Engineer: The target is the Rho-binding antiterminator from Lishizhenia: MKNVSCEMYDVYERLAMHKTPLRMYLKAAAGERVIEGVLVNFRVLEGVEHGYLENGEHFPLIDILRYEELKAE

The starting binder is an antibody Fv: VH: QVQLQQSDAELVKPGASVKISCKASGYDFTVYEMHWAKQKPEQGLEWIGYIRPSIGSTKYNEKFKGKATLTADKSSSTAYMQLNSLTSEDSAVYFCKRFLKGHWGQGTTLTVSS VL: DIQMTQSPASLSVSVGETVTITCRASENINDDLAWYQQKQGKSPQLLVYAADNLADGVPSRFSGSGSGTQYSLKINSLQSEDFGSYYCQHYRYGPYTFGGGTRLEIK

The predicted pose of the binder on its target:
């Protein structure tokens, strides 16, 4: 499966609109890698939906295994 | 600059079908959901559903399942809504819109008249 | 399905007055709420998202508030361009229903 469900895509689009800071656990060749940031944009690259962070880093949305919302307080 | 341009007003007979178009420009049409809403005078706005153009996945308000069919053409950056088995209750203005952005199409007026 | 109850349905007020429009959700929507303004013959425009965030270009006389199931849009010192219809919409989970609307008319 190259792309997330509609339910998960709606979650990510909402998180991006709200500019919610996230801790995301991404699939990696040797287990998981952790990335923190705000999703600010999405693009399709070679049929795969990518999320983009404020700093320009991007990755397939399907690679996000889970996430946590980071609270300001 | 994001623009959503809808097809012209339609006058149709009961029982017919109509296909309303929404051509997008100024953003990546393939990745963002295209939502549709119905507005009747005095009854406000109803959410119909959306399509994800990249994979063709759709989500519908149960009220509109069987009435509305959403499709997209990635090559022309155009979303479509087909309305079937039209009755006078389907007479309304129909909008396409981005999910959580401020961009709406200009609206397409549908009049179903015998 | 989440039901949105919007009040009042219509309101006649004068320029310079302060107005509050409310929306009640049938269940907690966790601030996943937007407000739209629609002027006669035009498409709706986004005013507020996430319950209390103003969309770009929206005058500061507009403000959103609320949490849980109760949300409000406040318009301070109404201007002549503020007359029209207002709608809330939740986006917690589908279907993404709208409130019934509020028609704001000049007195």
């Amino acid at each position: 499966m190259k792309n997330v469900s509609c339910e998960m895509y709606d979650v990510y689009e909402r998180l991006a609109m709200h500019k919610t800071p996230l801790r995301m656990y991404l699939k990696a060749a040797a287990g998981e890698r952790v990335i923190e940031g705000v999703l600010v944009n999405f693009r399709v690259l070679e049929g795969v939906e990518h999320g983009y962070l404020e700093n320009g880093e991007h990755f397939p949305l399907i690679d996000i295994l889970r996430y946590e919302e980071l609270k300001a307080e | 600059q994001v623009q959503l341009q809808q097809s012209d007003a339609e006058l149709v007979k009961p029982g017919a079908s109509v296909k309303i178009s929404c051509k997008a420009s100024g953003y990546d049409f393939t990745v963002y959901e295209m939502h549709w809403a119905k507005q009747k005078p005095e009854q406000g706005l109803e959410w119909i559903g959306y399509i994800r153009p990249s994979i063709g996945s759709t989500k519908y308000n149960e009220k509109f399942k069987g009435k509305a069919t959403l499709t997209a053409d990635k090559s022309s950056s155009t979303a479509y809504m087909q309305l079937n088995s039209l009755t006078s209750e389907d007479s309304a203005v129909y909008f396409c819109k981005r999910f959580l952005k401020g961009h709406w199409g200009q609206g397409t007026t549908l009049t179903v008249s015998s | 399905d989440i039901q949105m109850t919007q009040s009042p349905a219509s309101l006649s007020v004068s320029v310079g007055e302060t107005v509050t429009i409310t929306c009640r959700a049938s269940e907690n929507i966790n601030d996943d709420l937007a407000w739209y303004q629609q002027k006669q013959g035009k498409s709706p425009q986004l005013l507020v998202y996430a319950a209390d965030n103003l969309a770009d270009g929206v005058p500061s006389r507009f403000s959103g508030s609320g949490s849980g199931t109760q949300y409000s849009l406040k318009i301070n010192s109404l201007q002549s361009e503020d007359f029209g219809s207002y709608y809330c919409q939740h986006y917690r989970y589908g279907p993404y229903t709208f409130g019934g609307g509020t028609r704001l008319e000049i007195k």

Where do they meet?

Analyst: With each chain numbered sequentially, the site centers on a target helix bearing Tyr9, Asp10, Glu13, Arg14, Met17 and His18, beside strands carrying Asn41 through Val44 and Glu49. The heavy chain covers the strands and the helix's acidic stretch, while the light chain gathers around Arg14, Met17 and His18. All structures and outcomes here are computed, and none has been checked by experiment.

Engineer: What does heavy Val31→Tyr do?

Analyst: It is far inferior by the score and is dropped. This CDR-H1 valine nestles among target Tyr9, Phe42, Arg43, Val44 and Glu49. Tyrosine gains a hydrogen bond to Arg43 but shifts toward Asn41, and neighboring heavy Tyr32 loses hold of Phe42. The larger ring may disturb the loop's seating.

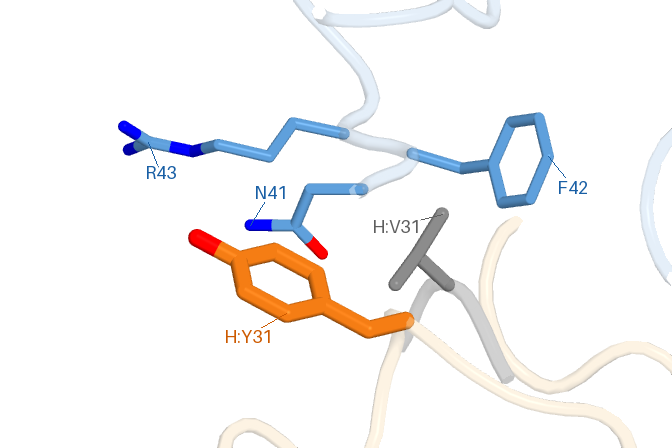
Heavy Val31→Tyr beside target Asn41, Phe42 and Arg43, with the old side chain gray, the new one orange and the target blue. These views use one predicted model apiece and draw its polar contacts as dashes; the text counts only contacts that most of the models share.

Engineer: And heavy Val31→Tyr + heavy Glu33→Lys?

Analyst: The pair is computed to be favorable and becomes the parent sequence. Heavy Glu33 sits near like charges on target Asp10 and Glu13, whereas lysine forms salt bridges with both and still touches Tyr9. Since the tyrosine alone is harmful, the gain points to the lysine, probably because it turns repulsion into attraction.

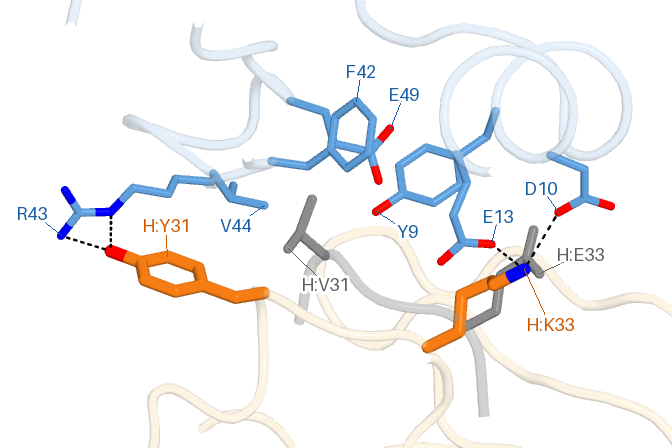
Heavy Val31→Tyr + heavy Glu33→Lys near target Tyr9, Asp10, Glu13 and Arg43.

Engineer: How does light Asp32→Tyr fare?

Analyst: It is inferior by the score, so aspartate stays. In CDR-L1, it makes a salt bridge with target Arg14 and a hydrogen bond with His18. Tyrosine lies against both but makes neither bond, suggesting that bulk cannot replace the polar pairing.

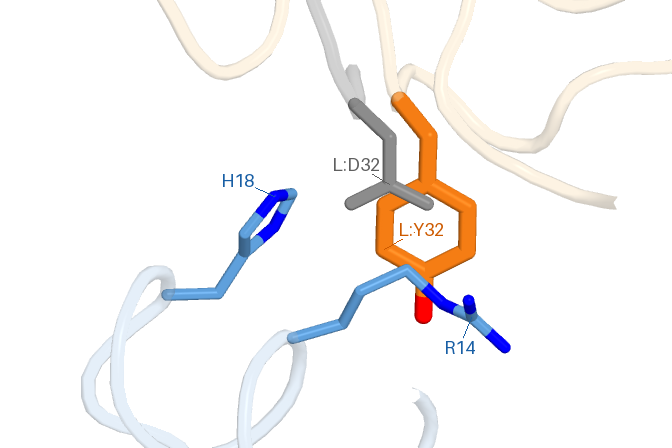
Light Asp32→Tyr beside target Arg14 and His18.

Engineer: What about heavy Tyr31→Phe + heavy Tyr50→Ala + light Asp32→Ser?

Analyst: This step is computed to be strongly unfavorable and is discarded. Alanine at heavy 50, in CDR-H2, gives up contact with target Cys6 and a hydrogen bond to Asp10. Light Ser32 loses the bonds to Arg14 and His18. Those losses plausibly outweigh heavy Phe31's wider contact with the strands, though no edit is isolated.

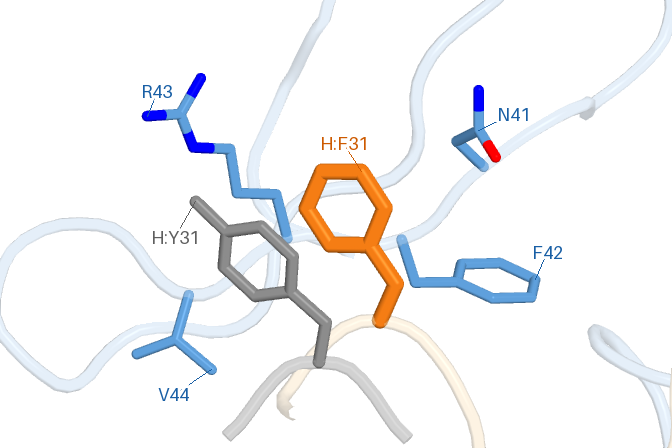
Heavy Tyr31→Phe with target Asn41 through Val44.

Engineer: Suppose the step is heavy Tyr31→Phe + light Tyr91→Arg.

Analyst: That is inferior by the score, and the parent sequence stands. Either ring at heavy 31 touches target Arg43. Light Tyr91, in CDR-L3, rests against target Arg14 and Met17, while arginine only grazes Arg14. Lost packing and an added positive charge near Arg14 may both contribute.

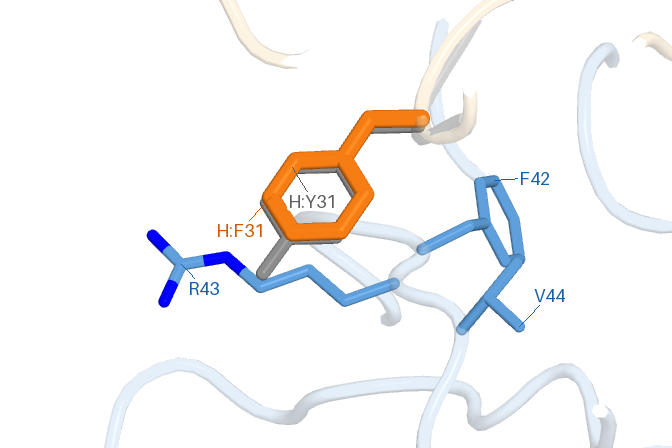
Heavy Tyr31→Phe with target Phe42, Arg43 and Val44.

Engineer: What comes of heavy Tyr31→Ile + heavy Ile55→Thr?

Analyst: It is computed to be unfavorable and is not kept. Heavy Ile31 retains contact with target Arg43 and adds a backbone hydrogen bond to Tyr9. Heavy 55, in CDR-H2, touches target Asn3 either way. These contacts do not explain the decline.

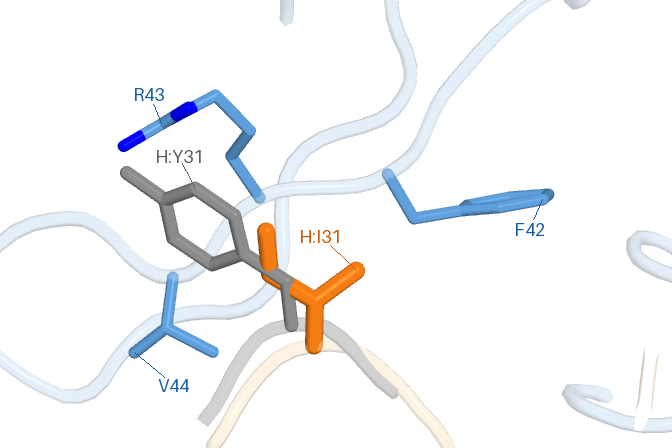
Heavy Tyr31→Ile beside target Phe42, Arg43 and Val44.

Engineer: And heavy Arg52→Tyr?

Analyst: By the score it is far inferior, so arginine remains. This CDR-H2 residue forms a salt bridge with target Glu49, hydrogen-bonds to the Val4 backbone and lies along Cys6 and Tyr9. The variant cannot be placed reliably, so its contacts are unknown, but tyrosine lacks the charge for that bridge.

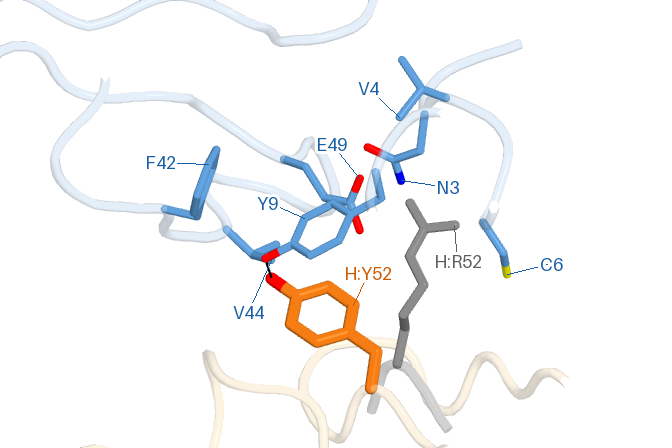
Heavy Arg52→Tyr among target Val4, Cys6, Tyr9 and Glu49.

Engineer: What happens with heavy Lys59→Arg?

Analyst: The score is about level, and lysine stays. Both side chains reach from CDR-H2 to pair with target Asp10. Arginine also touches Cys6, apparently to little benefit.

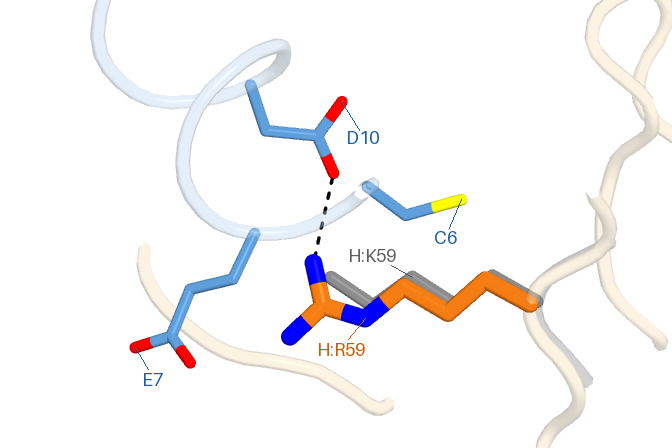
Heavy Lys59→Arg near target Cys6, Glu7 and Asp10.

Engineer: How about heavy Tyr31→Leu + heavy Ser54→Thr + light Arg92→Lys?

Analyst: The combination is computed to be very unfavorable and is set aside. Leucine still meets target Arg43, and light Lys92 keeps its backbone hydrogen bond to Arg14. Threonine, in CDR-H2, stays against target Val44 but loses serine's hydrogen bond to Glu49. That is one possible cost, though the three effects cannot be separated.

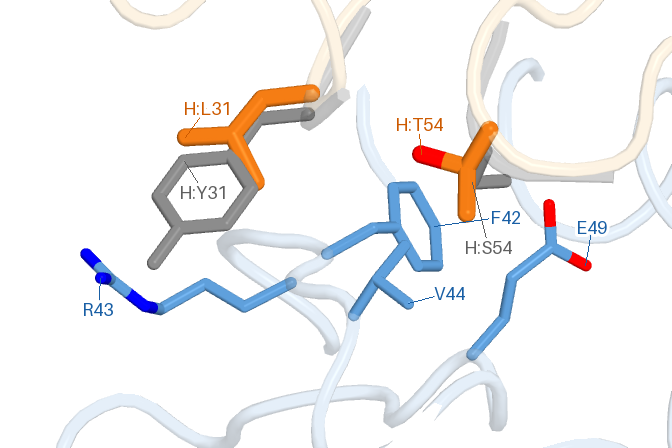
Heavy Tyr31→Leu + heavy Ser54→Thr with target Phe42, Arg43, Val44 and Glu49.

Engineer: What does heavy Arg52→Gln give?

Analyst: A design far inferior by the score, which is dropped. As with tyrosine, no trustworthy bound arrangement emerges. Glutamine can donate hydrogen bonds but is shorter and neutral, so arginine's reach and its charge opposite target Glu49 probably matter.

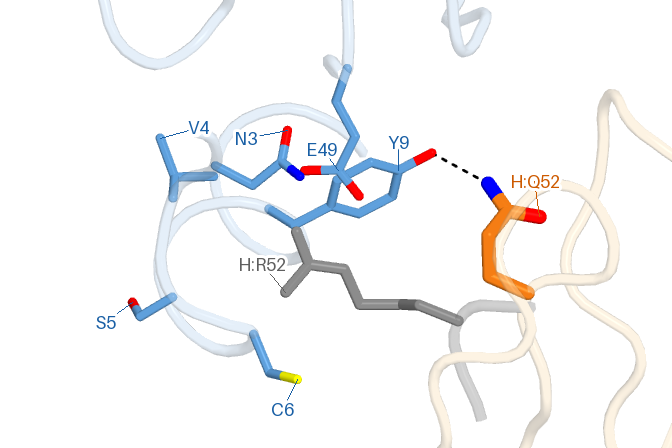
Heavy Arg52→Gln near target Val4, Cys6, Tyr9 and Glu49.

Engineer: And heavy Leu100→Trp?

Analyst: It is superior by the score and enters the parent sequence. At this CDR-H3 position, leucine touches only target Met17. Tryptophan also reaches Glu13, Ala16 and Phe42. Its broad ring likely covers more of the largely nonpolar patch between helix and strand.

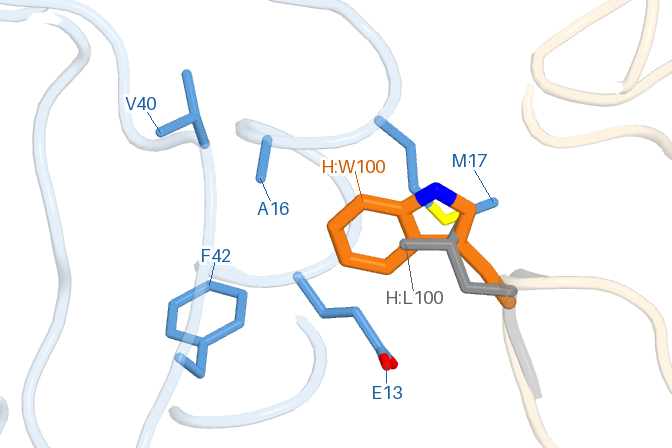
Heavy Leu100→Trp with target Glu13, Ala16, Met17 and Phe42.

Engineer: What about heavy Lys33→Glu + heavy Ile55→Phe + light Tyr91→Phe?

Analyst: This is computed to be strongly unfavorable, and none of it carries forward. Glutamate replaces the salt bridges to target Asp10 and Glu13 with like charges. Heavy Phe55 gains contact with target Gly47 and Glu49, while light Phe91 trades packing against Arg14 and Met17 for a backbone hydrogen bond. The charge reversal is a likely contributor, given the second step, but it is not isolated here.

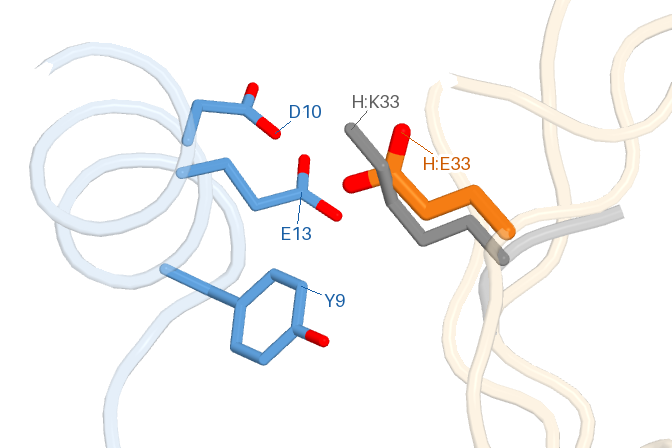
Heavy Lys33→Glu beside target Tyr9, Asp10 and Glu13.

Engineer: How does light Tyr96→Leu come out?

Analyst: It is computed to be roughly neutral, and tyrosine is retained. Leucine loses this CDR-L3 residue's hydrogen bond to target Asp10 and makes no lasting contact. The bond may be dispensable because heavy Lys33, Tyr50 and Lys59 already engage that aspartate.

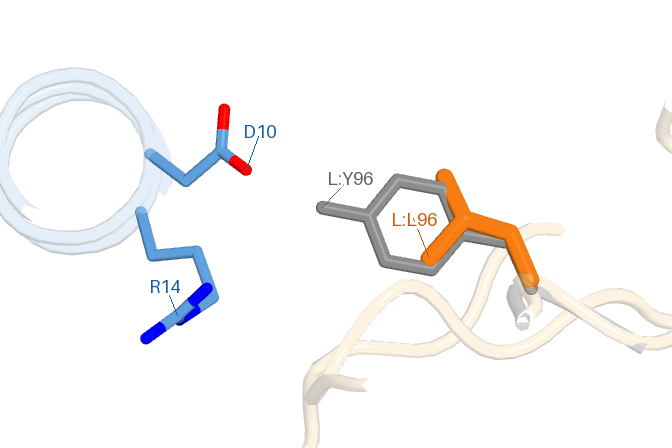
Light Tyr96→Leu near target Asp10 and Arg14.

Engineer: Take heavy Tyr31→Val + heavy Phe99→Trp + light Asp32→Asn.

Analyst: The result is far inferior by the score, leaving the parent sequence unchanged. Valine touches target Phe42 in place of Val44. Heavy Trp99, in CDR-H3, adds a hydrogen bond to target Glu13, but heavy Trp100 loses contact with that residue. Light Asn32 keeps the His18 hydrogen bond without the Arg14 salt bridge. Every variant lacking that aspartate has fallen behind, which suggests its charge matters, although the other edits may share the cost.

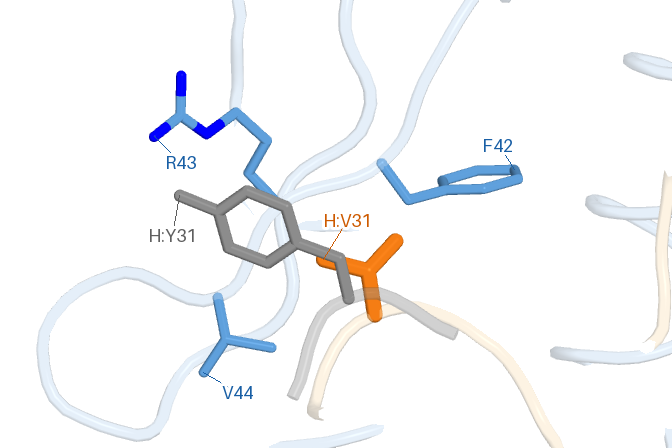
Heavy Tyr31→Val beside target Phe42, Arg43 and Val44.

Engineer: And heavy Tyr31→Trp + heavy Trp100→Phe + light Tyr49→Arg?

Analyst: Together they are computed to be favorable, and all three join the parent sequence. Each keeps its predecessor's target partners: Arg43 and Val44 for heavy Trp31; Glu13, Ala16, Met17 and Phe42 for heavy Phe100; and Met17 for light Arg49, a framework residue. Heavy Tyr32 regains a hydrogen bond to target Asn41. That may help, but the contacts change too little to explain the gain or credit one edit.

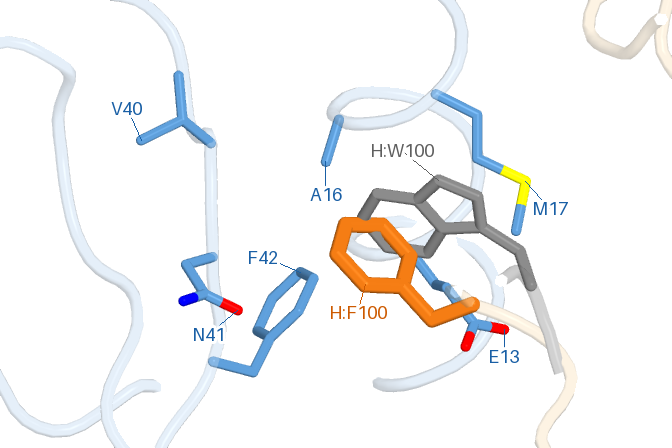
Heavy Trp100→Phe among target Glu13, Ala16, Met17 and Phe42.

Engineer: What does heavy Arg52→Tyr do in this background?

Analyst: It is again far inferior by the score and is discarded. Arginine still ties together target Val4, Cys6, Tyr9 and Glu49, whereas the variant's placement is uncertain. The changes elsewhere do not seem to relieve the dependence on arginine.

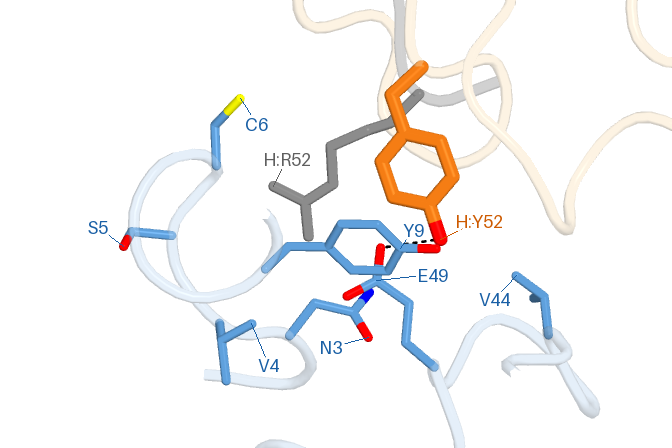
Heavy Arg52→Tyr with target Val4, Ser5, Cys6, Tyr9 and Glu49.

Engineer: How about light Asp31→Asn?

Analyst: It is essentially tied by the score, so aspartate stays. Either residue at this CDR-L1 position only brushes target His18, which may be why removing the charge matters so little.

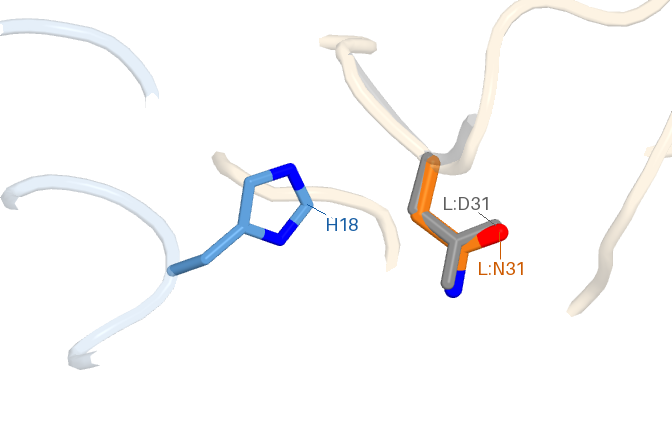
Light Asp31→Asn beside target His18.

Engineer: What comes of heavy Tyr32→Phe + heavy Ser54→Lys + light Arg49→Glu?

Analyst: The step is computed to be unfavorable and is not adopted. Heavy Phe32 exchanges the hydrogen bond to target Asn41 for contact with Phe42. Heavy Lys54 touches target Val44 and Gly47 but loses the hydrogen bond to target Glu49, and forms no salt bridge in its place. Light 49 meets Met17 with either charge. Losing the two hydroxyl groups could account for the decline, though neither loss is tested alone.

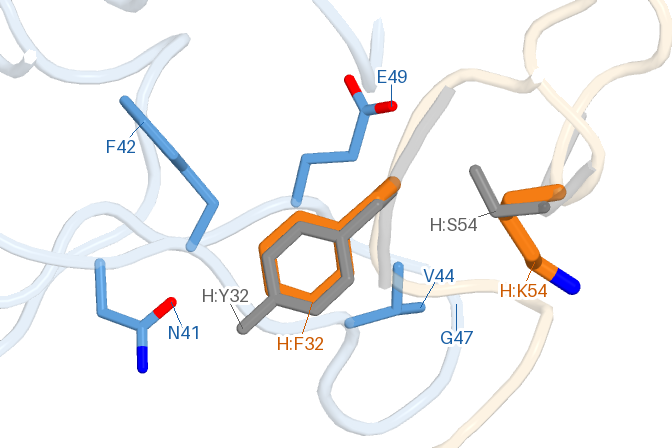
Heavy Ser54→Lys + heavy Tyr32→Phe near target Asn41, Phe42, Val44, Gly47 and Glu49.

Engineer: Which design is best overall?

Analyst: The one carrying heavy Val31→Trp + heavy Glu33→Lys + heavy Leu100→Phe + light Tyr49→Arg. It is far superior to the start by the score, and its interface is predicted with confidence. Its sequence is: VH: QVQLQQSDAELVKPGASVKISCKASGYDFTWYKMHWAKQKPEQGLEWIGYIRPSIGSTKYNEKFKGKATLTADKSSSTAYMQLNSLTSEDSAVYFCKRFFKGHWGQGTTLTVSS VL: DIQMTQSPASLSVSVGETVTITCRASENINDDLAWYQQKQGKSPQLLVRAADNLADGVPSRFSGSGSGTQYSLKINSLQSEDFGSYYCQHYRYGPYTFGGGTRLEIK

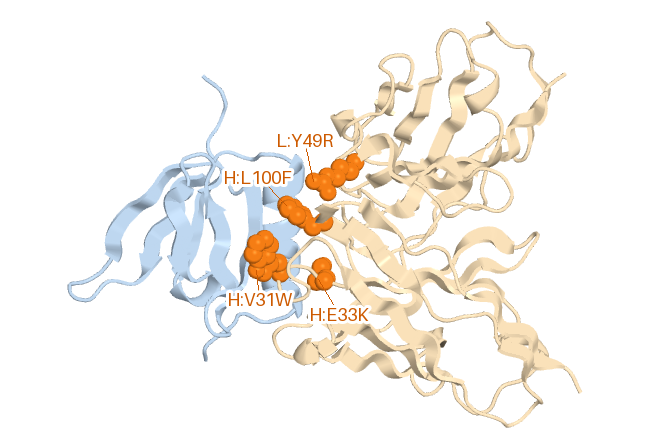
The whole final complex, with the target pale blue, the binder pale orange and side chains that differ from the start as orange spheres.

Engineer: So what does this target want from a binder?

Analyst: The predictions favor matching charge locally: lysine at heavy 33 facing target Asp10 and Glu13, arginine at heavy 52 facing target Glu49, and aspartate at light 32 facing target Arg14. Heavy 59 accepts lysine or arginine. They also favor an aromatic ring at heavy 100 over target Ala16, Met17 and Phe42.

Less certainly, because the evidence comes from combined edits, they favor keeping heavy Tyr32, Tyr50 and Ser54 for their hydrogen bonds, and light Tyr91 for its packing. Heavy Trp31 and light Arg49 belong to the best combination, but their separate worth is unknown. Light 31 and 96 tolerate the substitutions tried.

The predictions argue against an acid at heavy 33, a neutral replacement for heavy Arg52, and removing the charge at light 32. Extra contact offers little assurance here when it costs a well-placed salt bridge.